How do you get a grip on a surface where charged side chains and small nonpolar ones lie side by side? That was the problem on a putative quinone binding protein from bacteria, at a site made of helices and loops. Charged groups are costly to pull out of water unless they find a partner, while alanine and glycine offer little to hold.

The target sequence was: MPIVPDMVGIVSADLPRSVRFYRLVGLDFPDPEGEDYVEVKTPNGYRISLNAVELDKKLTPGWVAPRGQRLSLAFLCDSPKHVDKTYAAIVAAGFEGVKEPWDAFWGQRYALVADPDGAHVSLFAPLK

We started from this nanobody, numbered sequentially along its chain: EVQLVESGGGLVQAGGSLRLSCVASGIDIKYLLLAWYRQPPGNERDWVATIYEDTAKYADSVKGRFTVSRDNAKNTLYLQMNSLEPEDTATYYCWDHKNDIWGQGTLVTVSS

Nothing here was tested at the bench, and all the structures and effects on binding are a model's predictions. Each variant was made from the best design so far, the parent, and compared with it. At the outset, the model could not place the nanobody on the target with any confidence.

We begin with Tyr31Glu + Lys98Tyr, in CDR1 and CDR3, which reduced predicted binding. Together these substitutions added a negative charge and removed a positive one. Neither parent nor variant had a reliable pose, so there were no contacts to explain the loss, and the starting design remained the parent.

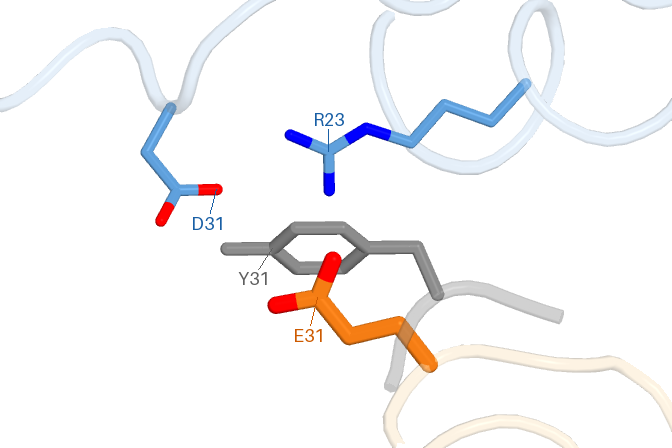
Tyr31Glu near target Arg23 and Asp31, with the old side chain in gray, the new one in orange and target residues in blue. Only one of the repeated predictions is pictured each time, with dashes for its possible hydrogen bonds; a bond that most other predictions lack is treated as absent in the text.

Tyr31Phe was predicted to be about neutral. It kept the aromatic ring and removed only the hydroxyl. With the nanobody's placement still uncertain, we could not say what that ring faced, and the parent kept its tyrosine.

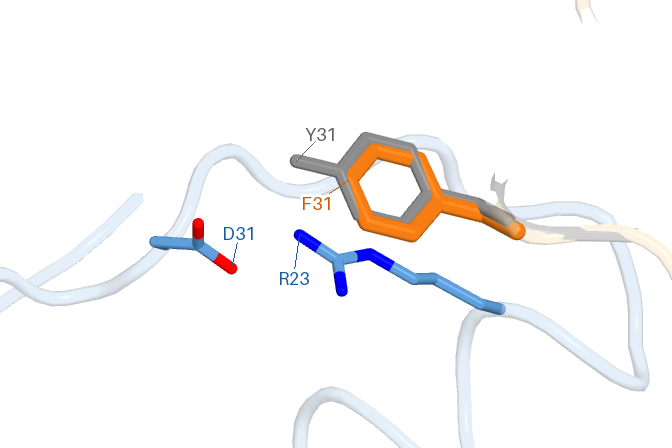
Tyr31Phe, with target Arg23 and Asp31.

With Lys98Gln, predicted binding was reduced. A long, positively charged CDR3 side chain became a neutral amide. That suggested the lysine's charge or reach was useful, although there was no dependable structure to show how. Lys98 stayed.

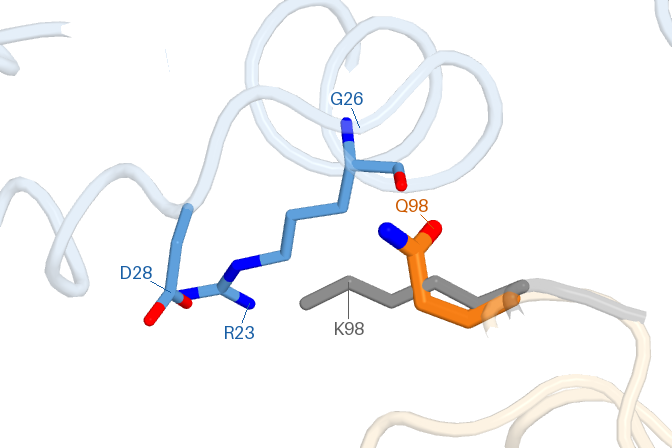
Lys98Gln, with target Arg23, Gly26 and Asp28.

Two positions along in CDR3, Asp100His was predicted to be deleterious. It exchanged a small carboxylate for a bulkier, mostly uncharged ring. The pose remained unresolved, leaving the result without a structural explanation, and the substitution was dropped.

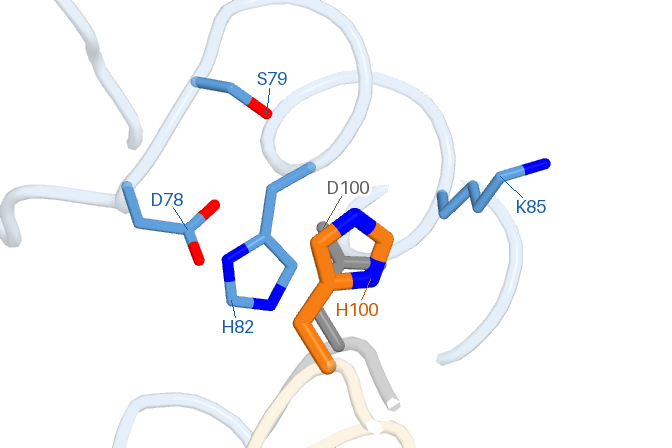
Asp100His, with target Asp78, Ser79, His82 and Lys85.

Tyr31Glu + Lys57Val, in CDR1 and CDR2, reduced predicted binding. This pair also made the nanobody more negative. Without a trustworthy pose or either substitution tested alone, we could not assign the loss to one of them, and neither was kept.

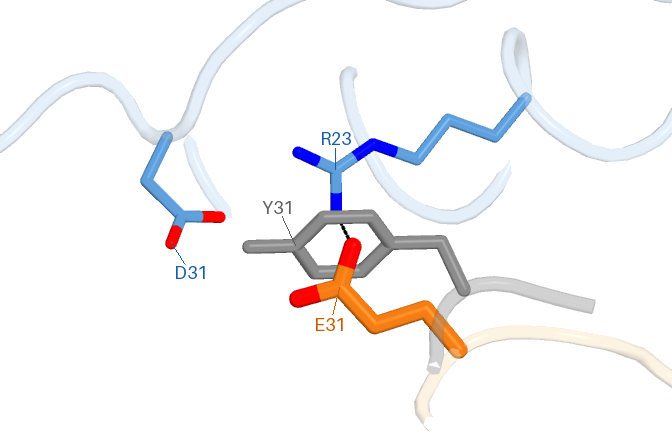
Tyr31Glu from this pair, with target Arg23 and Asp31.

Then came Asp100Asn, and predicted binding improved. The nanobody now settled into a defined pose, with Asn100 hydrogen bonding to target Asp78 and resting against both that residue and target His82. An aspartate would probably be repelled by Asp78, whereas asparagine has nearly the same shape and can donate a hydrogen bond. Histidine had also removed the charge without helping, so the size and geometry of the amide seemed to matter too. This variant became the parent.

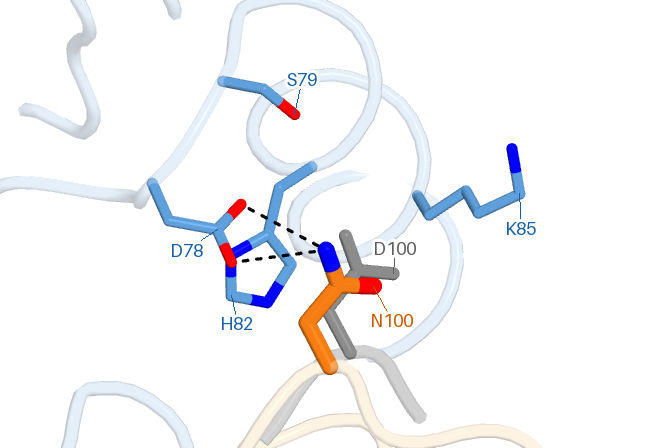
Asp100Asn, with target Asp78, Ser79, His82 and Lys85.

Leu33Gly, in CDR1, was predicted to be strongly deleterious. In the parent, the leucine lay against target Leu24 and Ala89, a nonpolar patch spanning two helices. With glycine, the model could no longer dock the nanobody reliably. Deleting the side chain presumably left that patch uncovered, and may also have loosened the binder's backbone. Leu33 was retained.

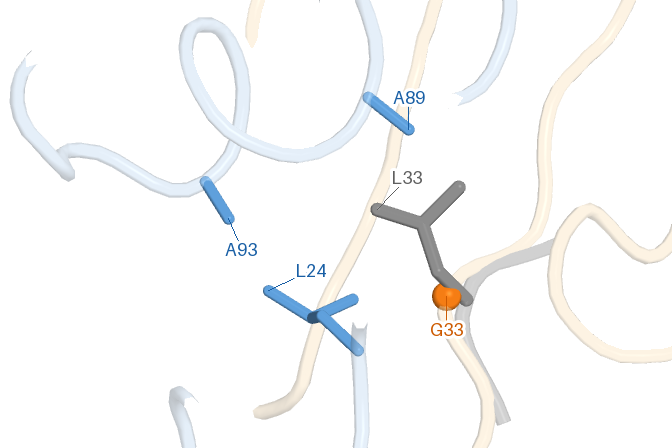
Leu33Gly, with target Leu24, Ala89 and Ala93.

His97Gln, in CDR3, improved predicted binding. The histidine had hydrogen bonded to the backbone of target Leu24 and leaned on Leu24 and Ala89, while its own backbone bonded to target His82. Glutamine preserved that hydrogen bonding and traded the packing for contact with target Thr86, including a new hydrogen bond. Next door, binder Lys98 came to rest on target Gly26. A flexible amide that both donates and accepts seemed a better match for these polar groups than a rigid ring, and Gln97 was carried forward.

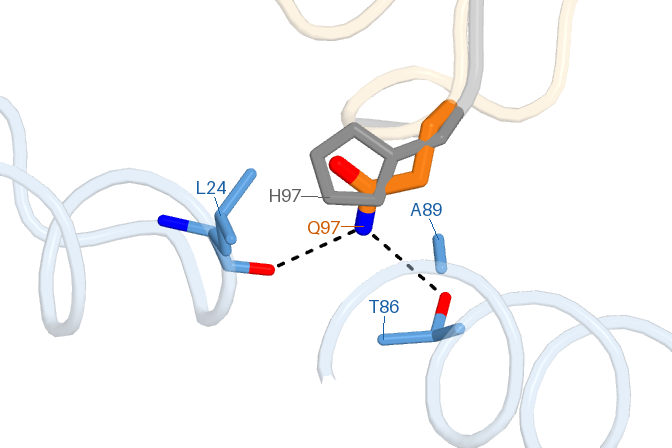
His97Gln, with target Leu24, Thr86 and Ala89.

Asp28Ser + Thr50Gln, in the binder's CDR1 and CDR2, was predicted to be beneficial. Position 28 had no lasting contact with the target before or after. Nor had Thr50, but the longer glutamine reached target Ala89, lying against it and hydrogen bonding to its backbone. Binder Lys57 also shifted from packing against target Ala92 to bonding with its backbone.

Here the small size of alanine may have been useful, since it leaves the main chain accessible. The contacts pointed to Gln50, but neither substitution was tested alone, and losing the charge at 28 could have contributed. Both went into the new parent.

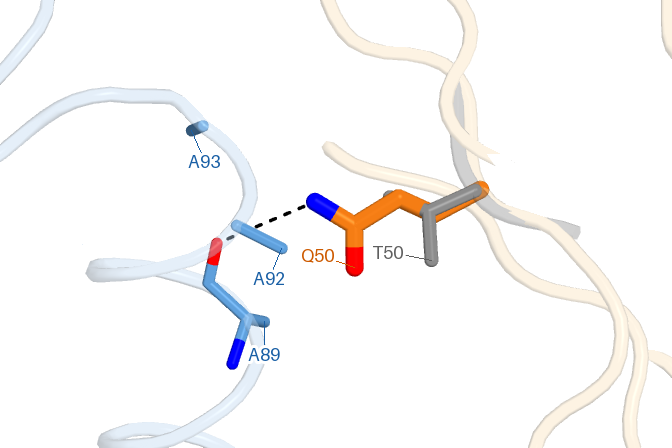
Thr50Gln, with target Ala89, Ala92 and Ala93.

For Tyr31Glu + Gln97Tyr, predicted binding was sharply reduced. In the parent, binder Tyr31 lay against target Arg23 and Asp31 and hydrogen bonded to the latter, while Gln97 linked target Leu24, His82 and Thr86. The variant had no credible pose. Glutamate may have been repelled by target Asp31, and tyrosine may have been too large for position 97. Either could account for the loss, and the parent stood.

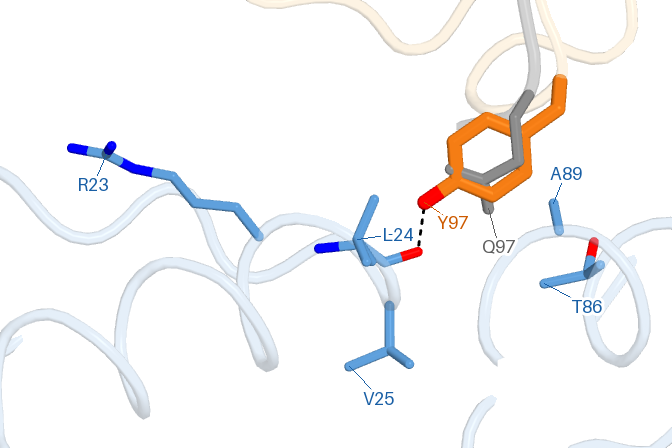
Gln97Tyr, with target Arg23, Leu24, Val25, Thr86 and Ala89.

Lys57Tyr reduced predicted binding. The lysine's hydrogen bond to the backbone of target Ala92 gave way to a ring lying across Ala92 and Ala93, with a hydrogen bond to the backbone of Ala93. That looks like a fair exchange, so the contacts alone did not explain the result. Perhaps a positive charge was better suited to the carbonyls at the end of this helix. We stayed with lysine.

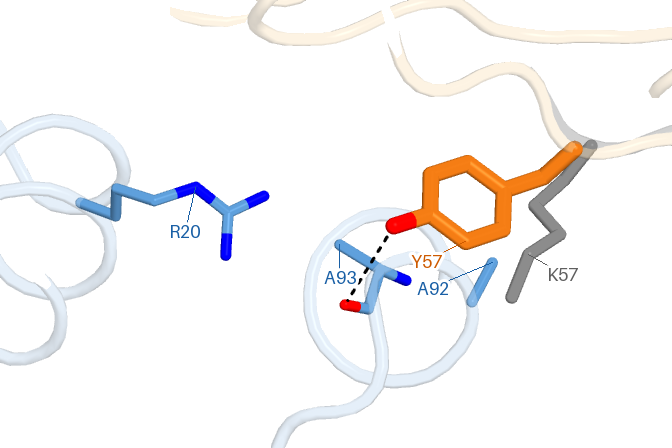
Lys57Tyr, with target Arg20, Ala92 and Ala93.

Also in CDR2, Tyr52Glu was predicted to be highly deleterious. The tyrosine had covered target Arg20 and Leu24 and hydrogen bonded to the backbone of Arg20. With glutamate, no reliable pose remained. You might expect an acid to do well beside an arginine, but it would replace neither the broad ring against the leucine nor a hydroxyl able to donate to the backbone. Tyr52 was kept.

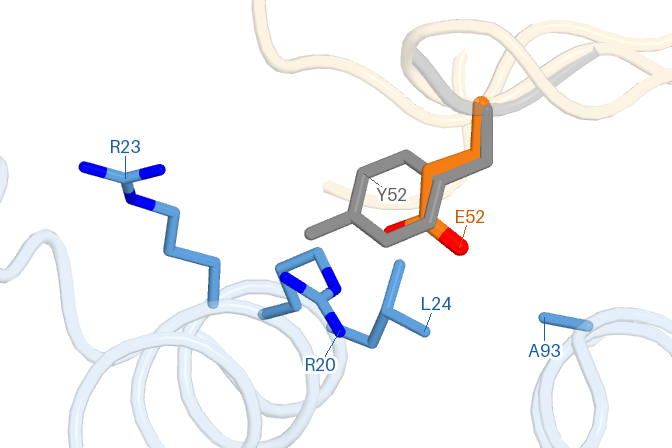
Tyr52Glu laid onto the parent's pose, with target Arg20, Arg23, Leu24 and Ala93.

With Gln50His + Lys57Gln, predicted binding was greatly reduced. The parent's hydrogen bonds to the backbone of target Ala89 and Ala92 disappeared, and the new side chains only grazed Ala92. Binder Gln97 also stopped packing against target Thr86. Although both replacements can donate hydrogen bonds, they apparently lacked the reach or orientation to do so here. Their individual effects could not be separated, and neither was adopted.

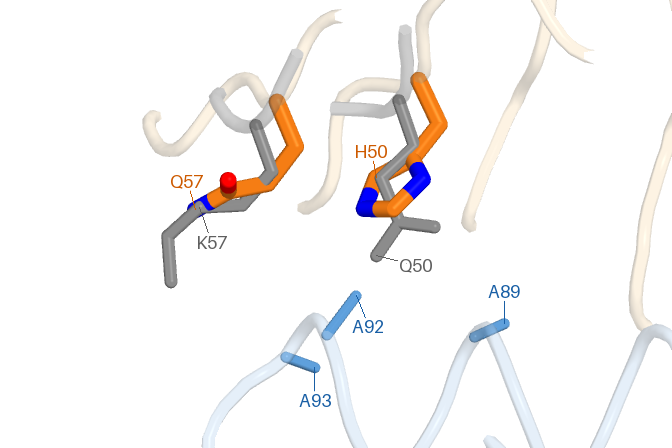
Gln50His + Lys57Gln, with target Ala89, Ala92 and Ala93.

Back in CDR3, Gln97Thr + Lys98Tyr was predicted to be severely deleterious. In the parent, beside the hydrogen bonds of Gln97, Lys98 lay over target Gly26 and formed a salt bridge with target Asp28. The variant could not be placed with confidence. Threonine was probably too short to bridge target Leu24 and Thr86, and tyrosine could not form the salt bridge. That charge pairing might also explain the earlier cost of Lys98Gln, though the share of each substitution here was unknown. The parent was retained.

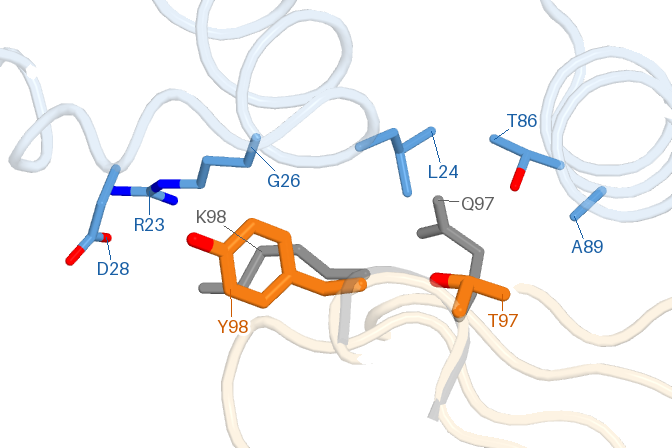
Gln97Thr + Lys98Tyr, with target Arg23, Leu24, Gly26, Asp28, Thr86 and Ala89.

Tyr31Phe, now made in the current parent, left predicted binding essentially unchanged. Phenylalanine still lay against target Arg23 and Asp31, but had no hydrogen bond to the aspartate. The ring therefore seemed to matter more than the hydroxyl, whose bond may have done little more than replace one to water. With nothing gained, Tyr31 stayed.

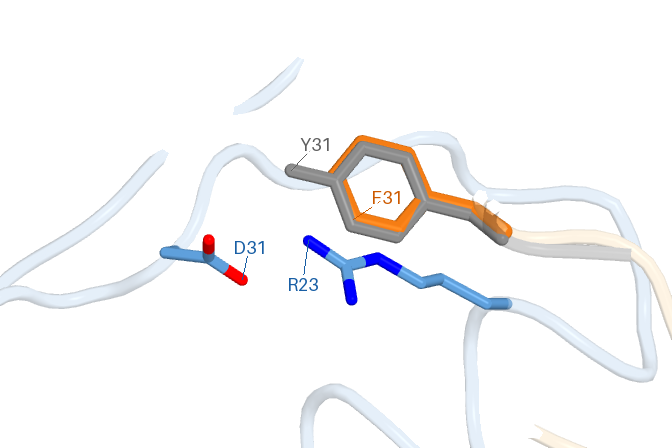
Tyr31Phe in the later parent, with target Arg23 and Asp31.

Tyr31Phe + Lys57Arg was predicted to be roughly neutral. The phenylalanine behaved as it had alone, and arginine took over the lysine's hydrogen bond to the backbone of target Ala92. Since Tyr31Phe had made little difference by itself, we could infer that either long, positive side chain served at position 57. The parent did not change.

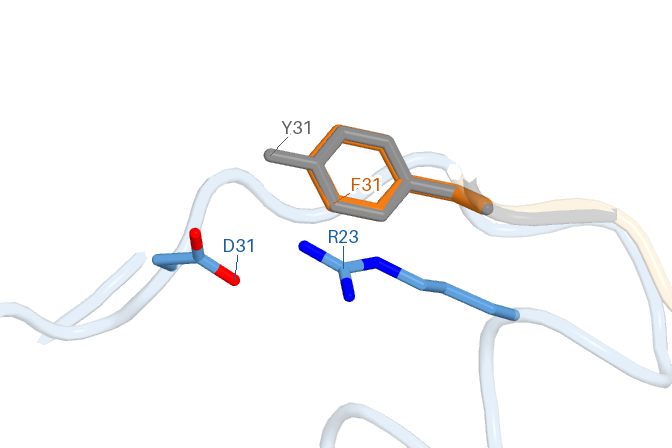
Tyr31Phe from this pair, with target Arg23 and Asp31.

Trp95Phe + Gln97Ile, both in CDR3, reduced predicted binding by a wide margin. Phenylalanine rested against target Lys85 as tryptophan had. Isoleucine kept the main-chain bond to target His82 and packed against target Lys85, Thr86 and Ala89, but lost the hydrogen bonds to Thr86 and the backbone of Leu24. Binder Lys57 also let go of target Ala92. Nonpolar packing seemed a poor substitute for the amide, although the smaller ring at 95 may have contributed. Neither substitution was kept.

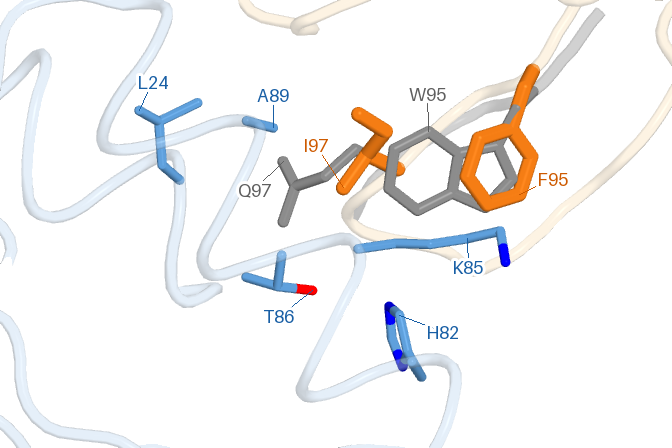
Trp95Phe + Gln97Ile, with target Leu24, His82, Lys85, Thr86 and Ala89.

The best design overall was therefore the one carrying Asp28Ser + Thr50Gln + His97Gln + Asp100Asn. Its predicted binding was greatly improved over the start, although the model was only moderately confident of the interface.

Its sequence was: EVQLVESGGGLVQAGGSLRLSCVASGISIKYLLLAWYRQPPGNERDWVAQIYEDTAKYADSVKGRFTVSRDNAKNTLYLQMNSLEPEDTATYYCWDQKNNIWGQGTLVTVSS

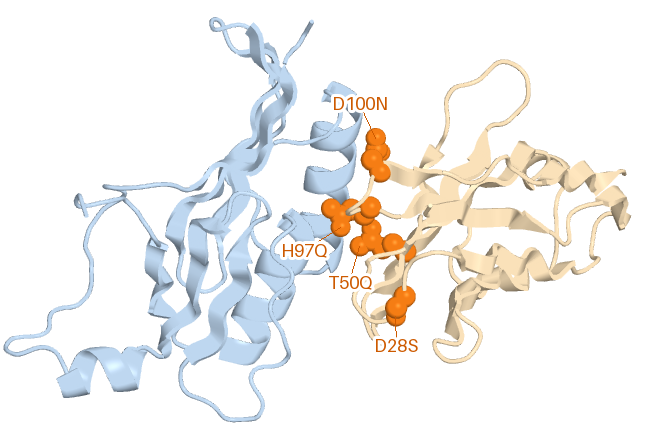
The whole final complex, with the target in pale blue, the binder in pale orange and the side chains that differ from the start as orange spheres.

So what did this target want from a binder? The predictions favored nonpolar cover around target Leu24, supplied by binder Leu33 and Tyr52, along with an aromatic ring at binder position 31 against target Arg23 and Asp31. Tyrosine and phenylalanine served about equally at 31. Binder Tyr37, Trp95 and Trp102 packed against target Lys85, and binder Glu53 against target Arg20, but none of these was tested alone.

Around that packing, the predictions favored well-placed amides: Asn100 facing target Asp78, Gln97 between target Thr86 and the backbone of Leu24, and probably Gln50 reaching the backbone of target Ala89. They also favored long, positive side chains, with lysine at 98 for target Asp28 and lysine or arginine at 57 for the backbone of target Ala92.

They argued against glycine at 33, glutamate at 52, aspartate or histidine at 100, and giving up the positive charge at 57 or 98. Glutamate at 31, histidine at 50, and tyrosine, threonine or isoleucine at 97 also looked worth avoiding, though each was seen only in combination. On this surface, the predictions favored polar side chains whose length and charge matched a particular partner, with the nonpolar patch kept covered.